# Nanobody variants against a Cytophagales exonuclease domain protein

The target was 3'-5' exonuclease domain-containing protein 2 from Cytophagales.

Target sequence: MQPEQQPLFPEYISPEEVNALPLAHFEGKIVVITQPQHVAAAVAEIASQPVSGFDTETRPAFTRGESYNVSLVQLAIPDKVFLFRVNLCGLTPELTALFSSADTLKVGVALRDDIIGLQKLRPFEPAGFREIHDYVKDYGVRNTGLRKLAAILLGVRISKSQQTSNWENPVLTPNQLRYAATDAWVCLEMYRVLKEKGLVDDSD

Starting nanobody, numbered sequentially: QVQLQESGGGLVQPGGSLRLSCAASGDISSFNELGWYRQSPGKQRELVATIYNNGYAAHVYSVKGRFTISRENAKNAWYLQMNSLKPEDTGVYYCHAFEVGVPDSWGQGTQVTVSS

Structure prediction before any mutation:
Amino acid sequence: MQPEQQPLFPEYISPEEVNALPLAHFEGKIVVITQPQHVAAAVAEIASQPVSGFDTETRPAFTRGESYNVSLVQLAIPDKVFLFRVNLCGLTPELTALFSSADTLKVGVALRDDIIGLQKLRPFEPAGFREIHDYVKDYGVRNTGLRKLAAILLGVRISKSQQTSNWENPVLTPNQLRYAATDAWVCLEMYRVLKEKGLVDDSD
Amino acid sequence: QVQLQESGGGLVQPGGSLRLSCAASGDISSFNELGWYRQSPGKQRELVATIYNNGYAAHVYSVKGRFTISRENAKNAWYLQMNSLKPEDTGVYYCHAFEVGVPDSWGQGTQVTVSS
């Protein structure tokens, strides 16, 4: 029985419908952090915000027996996305303190796998993480993937062209930087839409 | 930032109808979502209805079947047709526009009062 739920969003969206949507990408400032001594100032700026968009990237394994650690952590705040190359700067105590803080939210999609991947680098107790789909599942949204959620909640399509690129390249390409920044930024934008609609908890 | 102006509010008896209009100072075709919100005395602003850039329209349960959102891109405008009005619909109604990556646009509000 579904009549008590408010049908504020389409239940799902087809690939054809997604392809008809306007393409969006992050156009603000991207800050790449590769050295441990630069992490603390970046984290302080992120922690000054009530919420940030969150994602990670890992070099894909194409050969049996290969496994790679998370190499990139993206944190989006208004008009700026920080890209922490944790294979270079490390998952420092400042970053794990941020991920353990209930005082600032990290919003994202499919967070369980991201958090487990980070915990392999350095143990921490996660706090303040919010799964975007959890805010909308009671309103009939069945799609859980980032690109489908962005299409449903924001009315845009975003590229997946760099999804399987090598995130351990010594220098990430401009396309990789934009792709990674966009993934975290849309999580923040989705949260903004949901907050405006009254779909997030006021205590958050 | 596009400027938005509501019109069509007023005083109406229960069971009556009003049609709210939102006029935008510029092209609305780039907005991902257009909407109507309301704020009742002593309460927080709440969503009433929204229409997405693909044409999908949604209405909150409390107004479903009574209110209808629509849009006219050629006139840079969107509307809320409000039928079978009830005293609990009383409040200030705001039009709203969302574009990804851009601060939201809001109108100044128009008063709707439903009373005997």
């Amino acid at each position: 029985m579904q009549p008590e739920q408010q049908p504020l969003f389409p239940e799902y969206i087809s690939p054809e419908e997604v392809n008809a949507l306007p393409l969006a990408h992050f156009e603000g400032k991207i800050v790449v952090i590769t050295q441990p001594q630069h992490v603390a100032a970046a984290v302080a700026e992120i922690a000054s915000q009530p919420v940030s968009g969150f994602d990670t990237e890992t070099r894909p394994a194409f050969t049996r027996g290969e496994s790679y650690n998370v190499s990139l952590v993206q944190l989006a705040i208004p008009d700026k996305v920080f890209l922490f190359r944790v294979n270079l700067c490390g998952l420092t105590p400042e970053l794990t303190a941020l991920f353990s803080s209930a005082d600032t939210l990290k919003v994202g999609v499919a967070l369980r796998d991201d958090i487990i991947g980070l915990q392999k680098l350095r143990p921490f107790e996660p706090a303040g993480f919010r799964e975007i789909h959890d805010y909308v599942k009671d309103y009939g949204v069945r799609n859980t993937g980032l690109r489908k959620l962005a299409a449903i909640l924001l009315g845009v399509r975003i590229s997946k062209s760099q999804q399987t690129s090598n995130w351990e390249n010594p220098v990430l390409t401009p396309n990789q930087l934009r792709y990674a920044a966009t993934d975290a930024w849309v999580c923040l934008e989705m949260y903004r839409v949901l907050k405006e609609k009254g779909l997030v908890d006021d205590s958050d | 930032q596009v400027q938005l102006q509501e019109s069509g509010g007023g005083l109406v008896q229960p069971g009556g109808s009003l049609r709210l209009s939102c006029a935008a100072s510029g092209d609305i075709s780039s907005f991902n979502e257009l909407g109507w919100y309301r704020q009742s005395p002593g309460k927080q602003r709440e969503l009433v209805a929204t229409i997405y850039n693909n044409g999908y329209a949604a209405h909150v349960y409390s107004v479903k079947g009574r209110f209808t959102i629509s849009r006219e891109n050629a006139k840079n405008a969107w509307y809320l047709q409000m039928n079978s009005l009830k005293p609990e619909d009383t409040g200030v109604y705001y039009c709203h526009a969302f574009e990804v990556g851009v601060p939201d646009s809001w109108g100044q509000g128009t008063q709707v009062t439903v009373s005997s």

All structures were computer models, and all binding effects were predicted from them rather than measured.

## CDR contacts with the target's helices and loops

The first mutant was F98->N/V102->Y in CDR3. F98 had packed against target L154, R192 and V193, and the backbone of V102 had hydrogen-bonded to R192. In silico, affinity fell far below that of the starting design, which remained the baseline. Both new residues only grazed the target. Losing the ring from a largely nonpolar patch was a plausible cause, although neither change was tested alone.

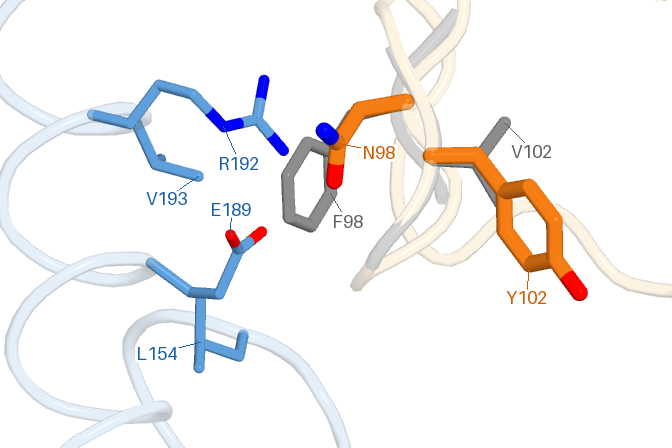
F98->N/V102->Y near target L154, E189, R192 and V193, with old side chains gray, new ones orange and target residues blue. These views use one predicted model apiece and draw its polar contacts as dashes; some don't hold up in repeat predictions, and the text doesn't count them.

N53->D altered a CDR2 residue that had hydrogen-bonded to the backbone of target G155. The prediction flagged a large affinity loss. D53 made little contact, and binder L47 and Y52 also lost some packing. A carboxylate was probably a poor neighbor for backbone carbonyls and the nonpolar target P22.

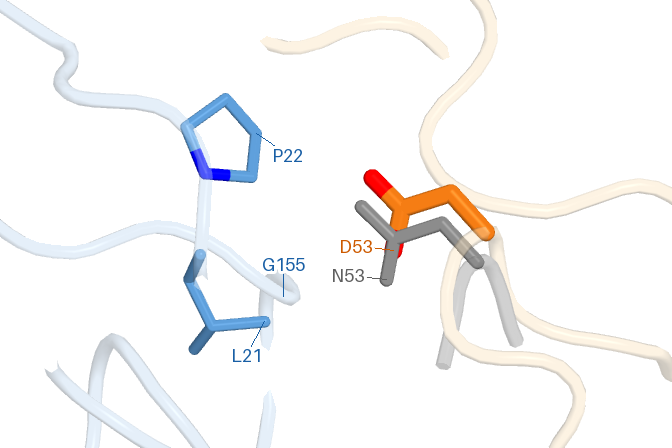
N53->D near target L21, P22 and G155.

E33->L/Y56->Q replaced a CDR1 salt bridge to target K197 and a CDR2 tyrosine that had packed on target F9 and P10 and hydrogen-bonded to the P7 and F9 backbone. The pair seemed to hurt predicted binding severely. No reliable complex was obtained, and the loss could have come from either site.

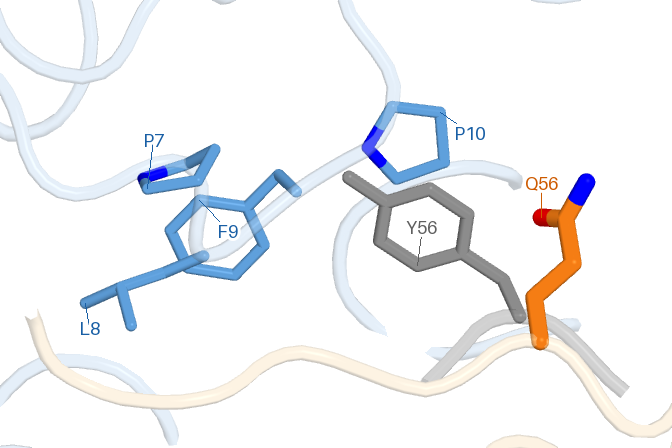
Y56->Q, overlaid on the earlier design's pose, near target P7, L8, F9 and P10.

In N32->L/G101->V, the CDR1 asparagine had lain loosely against target P22 and L154 to V156, while the CDR3 glycine had made a backbone hydrogen bond to target E189. Computed affinity declined sharply. The model could not place this mutant confidently; valine may have distorted a turn that needed glycine, or leucine may have crowded the target loop.

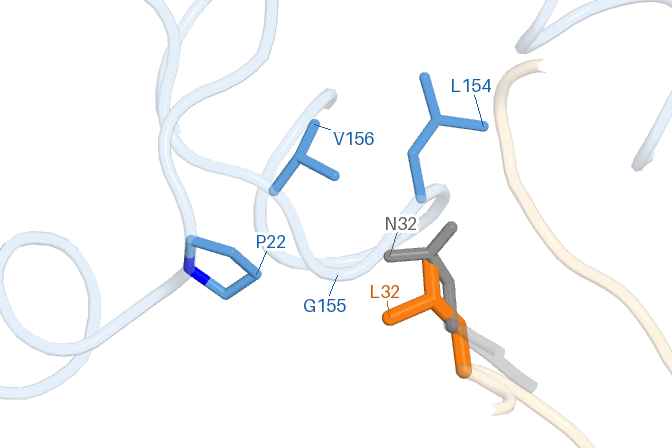
N32->L near target P22, L154, G155 and V156.

## The N-terminal segment and the CDR3 patch

A58->G removed a CDR2 methyl group that had packed on target L8. The prediction pointed to an affinity gain, and this mutant became the baseline. G58 itself made little contact, but binder H59 gained a backbone-to-backbone hydrogen bond with target Q6, and Y56 gained packing on Q6 and P7. Binder Y52 lost its contacts with L8 and F9 to a large degree. Removing the methyl probably let the target's N-terminal segment lie closer along the binder's backbone.

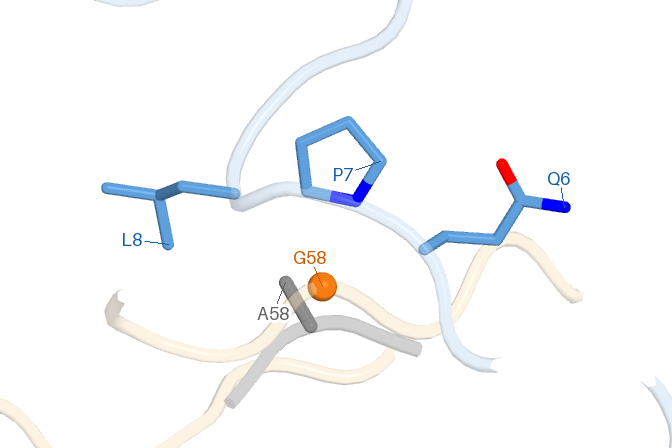
A58->G near target Q6, P7 and L8.

F98->Y added a hydroxyl to the ring resting on target L154, R192 and V193. It seemed to do nothing for predicted affinity and was not retained. Y98 still packed on L154 and V193 and hydrogen-bonded to target E189, but binder V102 lost its bond to R192. The gain and loss may have cancelled.

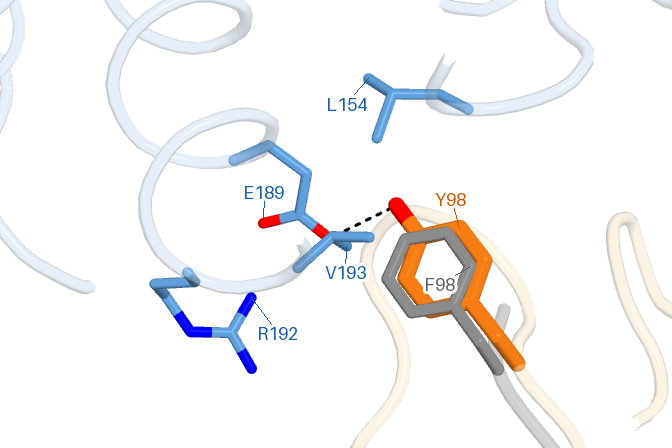
F98->Y near target L154, E189, R192 and V193.

G58->R placed a long, charged side chain where glycine had skimmed target Q6, P7 and L8. In silico, affinity dropped far below the baseline. No dependable pose emerged, possibly because arginine obstructed the close approach of the two backbones.

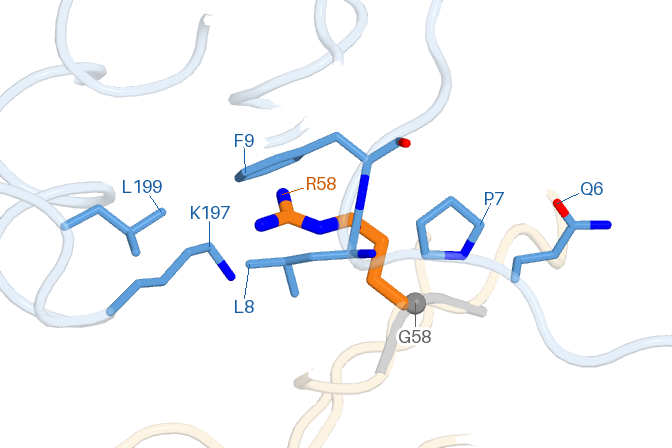
G58->R, overlaid on the earlier design's pose, near target Q6 to F9, K197 and L199.

G58->L/V102->D changed the same glycine and the valine whose backbone bonded to target R192. A large loss was predicted. The binding mode was again unresolved. Crowding at position 58 would fit the arginine result, but the aspartate may also have contributed.

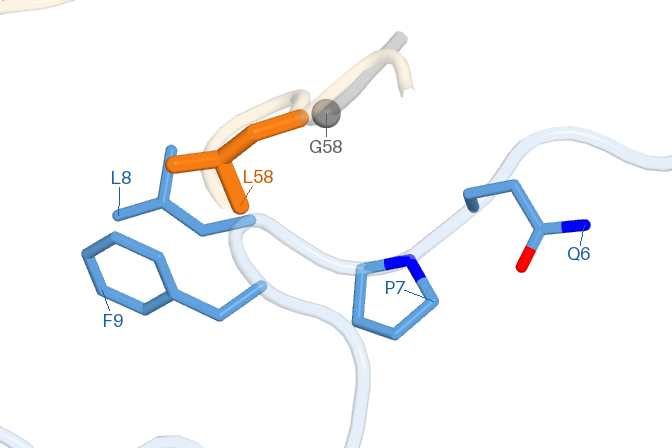
G58->L, overlaid on the earlier design's pose, near target Q6 to F9.

## The G155 loop and the charged helix

N53->Q lengthened the amide that had bonded to the backbone of target G155. The change appeared neutral for predicted binding, and the baseline stood. Q53 gave up that bond and packed on target P22. The lost bond alone therefore seemed insufficient to explain the aspartate result, leaving charge as the likelier cause.

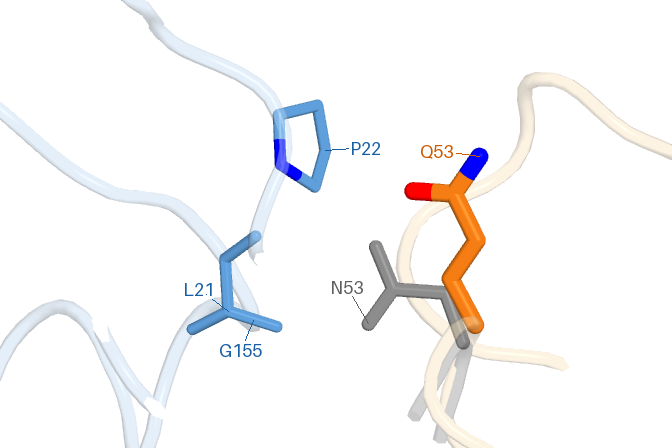
N53->Q near target L21, P22 and G155.

E33->V/V102->E altered the salt-bridge partner of target K197 and the residue bonded through its backbone to target R192. Modelled affinity declined relative to the baseline. E102 kept the backbone bond, whereas V33 hardly reached the target, and binder Y52 picked up contacts with target L153 and L154. These apparently did not offset the lost salt bridge, although the new charge at 102 could also have mattered.

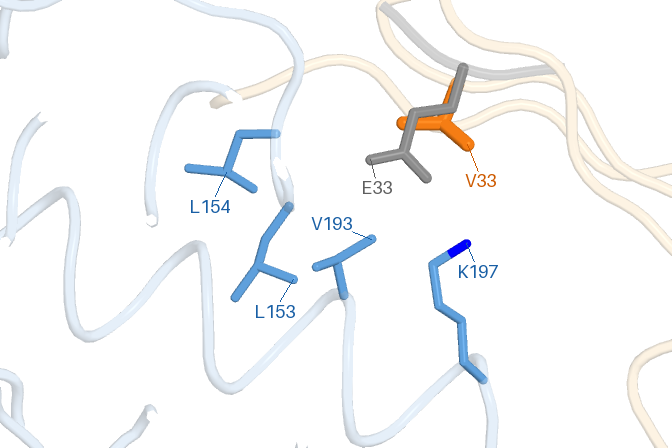
E33->V near target L153, L154, V193 and K197.

D104->L replaced a CDR3 aspartate that had formed a salt bridge with target R192 while lying near the like-charged E196. The calculation flagged a large drop in affinity. L104 packed on E196, and binder W106 lost its own contact there. Despite a few new contacts elsewhere, relieving the repulsion apparently did not repay the loss of the ion pair and the tryptophan packing.

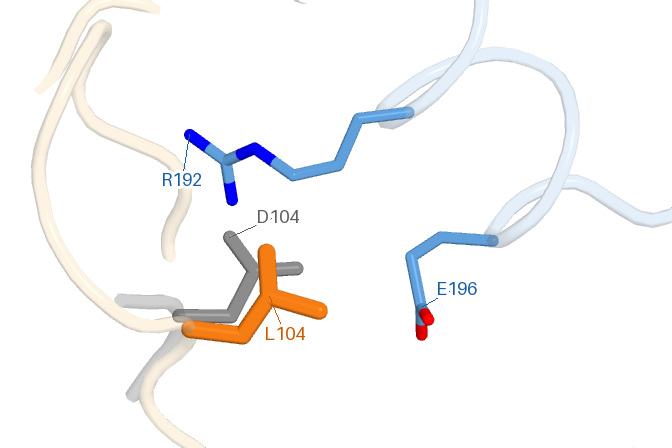
D104->L near target R192 and E196.

Y52->M/V102->R exchanged a CDR2 tyrosine, by then only loosely touching target L8, F9, I152, L153 and K197, and the valine bonded to target R192. The pair seemed to help predicted binding and was carried into the baseline. M52 lay lightly against target I152 to G155, R102 kept the backbone bond, and binder N53 gained packing on G155. A flexible methionine may have let CDR2 settle, but the contacts explained little and neither change could be credited alone.

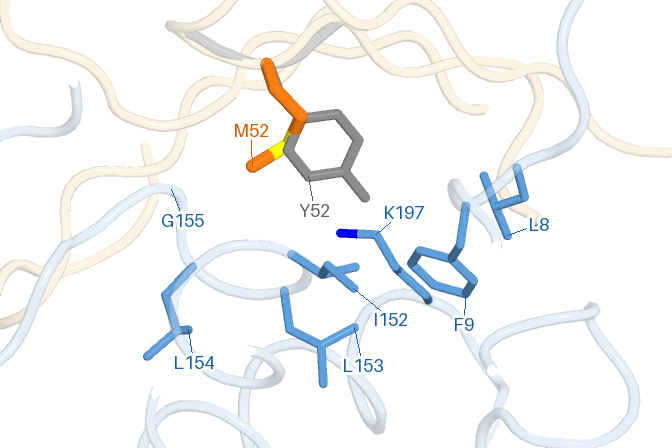
Y52->M near target L8, F9, I152 to G155 and K197.

V100->K/D104->R put two positive charges into CDR3. V100 had packed on target V156, W185 and E189, and D104 had paired with R192. In silico, affinity was far below the baseline. No credible pose was found. Lysine probably suited the largely nonpolar site poorly, and arginine would have faced a like charge in R192.

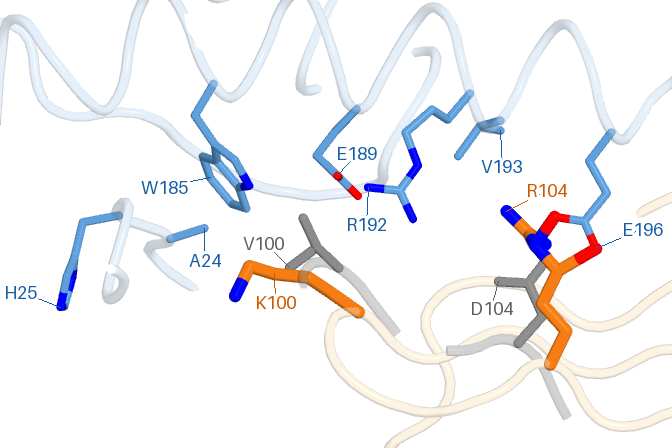
V100->K/D104->R, overlaid on the earlier design's pose, near target A24, H25, W185, E189, R192, V193 and E196.

## CDR1 and CDR2 against the target's loops

Y56->Q/G58->F replaced the tyrosine that had packed on target Q6, F9 and P10 and bonded to the P7 and F9 backbone, together with the glycine beside Q6 to L8. The prediction indicated an affinity loss. F58 packed on L8, F9 and P10, while Q56 only brushed P10, and binder H59 lost its backbone bonds to Q6 and L8. A ring could thus fit at 58, but this arrangement seemed a poor substitute for the tyrosine and the backbone pairing.

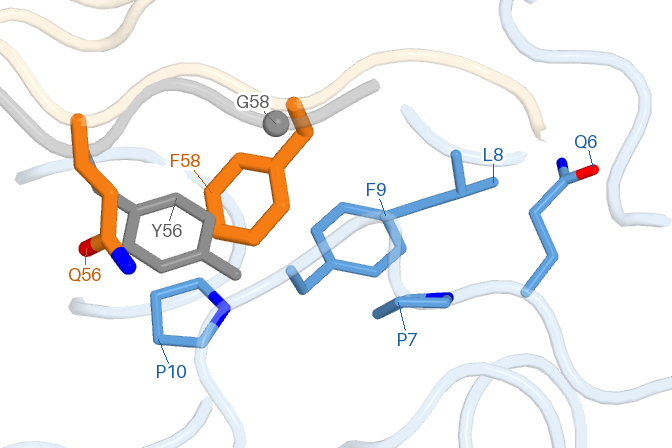
Y56->Q/G58->F near target Q6 to P10.

N32->D changed an asparagine that, in this baseline, hydrogen-bonded to the backbone of target G155. It seemed to hurt predicted binding greatly. D32 lost that bond, and binder N53 lost its packing on G155. As at position 53, a negative charge was probably unwelcome beside this loop.

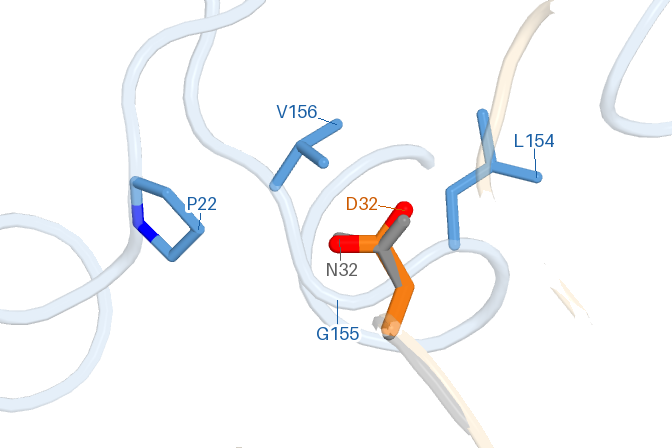
N32->D near target P22, L154, G155 and V156.

Y56->F/H59->L removed the hydroxyl from the tyrosine lying along target Q6 to P10 and replaced the histidine whose backbone paired with Q6 and L8. Computed affinity was on par with the baseline, which was kept. F56 packed on L8, F9 and P10, but the hydrogen bonds from both positions disappeared, as did one from binder T68 to target Q5. Ring packing may have mattered more than these individual bonds.

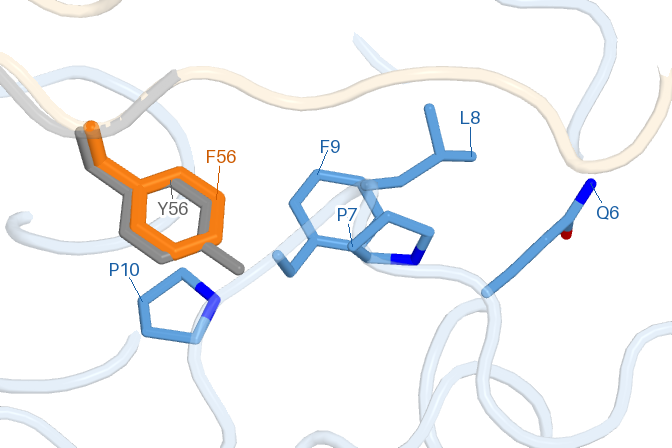
Y56->F near target Q6 to P10.

N53->I made nonpolar a residue that had both bonded to and packed on target G155. The prediction flagged little or no effect, and the change was not kept. I53 packed on P22 and G155, again suggesting tolerance of uncharged side chains. Binder R102 and D104 also lost their bonds to target R192, and the contacts did not explain why this cost so little.

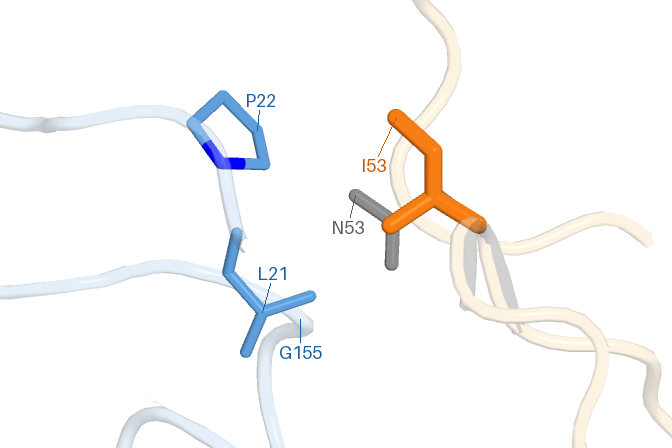
N53->I near target L21, P22 and G155.

## The interface as a whole

The best design carried Y52->M/A58->G/V102->R. Its predicted binding was far better than that of the starting nanobody, and its interface was modelled with confidence.

Final sequence: QVQLQESGGGLVQPGGSLRLSCAASGDISSFNELGWYRQSPGKQRELVATIMNNGYAGHVYSVKGRFTISRENAKNAWYLQMNSLKPEDTGVYYCHAFEVGRPDSWGQGTQVTVSS

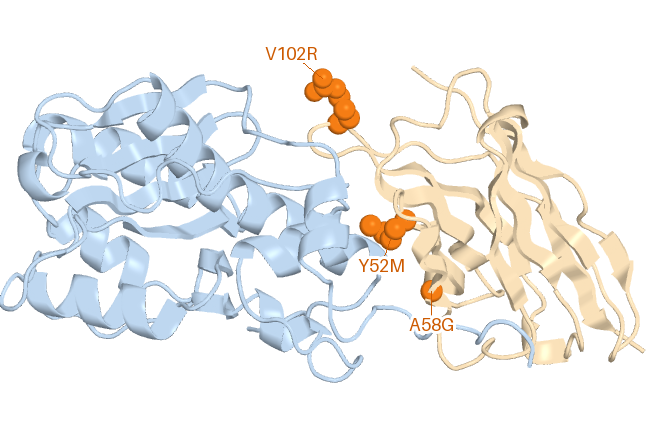
The final complex, with the target pale blue, the binder pale orange and side chains that differ from the start as orange spheres.

Along the target's N-terminal segment, the predictions favored glycine at binder position 58 and an aromatic ring at 56. Beside target G155, they favored asparagine at 32 and an uncharged residue at 53, where asparagine, glutamine and isoleucine were comparable. Aspartate at either position was strongly disfavored.

Against the target's helices, the predictions favored phenylalanine or tyrosine at 98 and an acidic residue at 104, opposite R192. Mutants with paired changes also supported, less directly, keeping E33 opposite target K197, the nonpolar V100 and the flexible G101, while M52 and R102 were favored only as a pair. Framework Y37, R45 and W106 met target E196, and L47 met L8 and K197, but none was varied. Overall, the models argued against bulk at 58, negative charge near G155, and trading the rings or salt bridges for side chains that could not replace their contacts.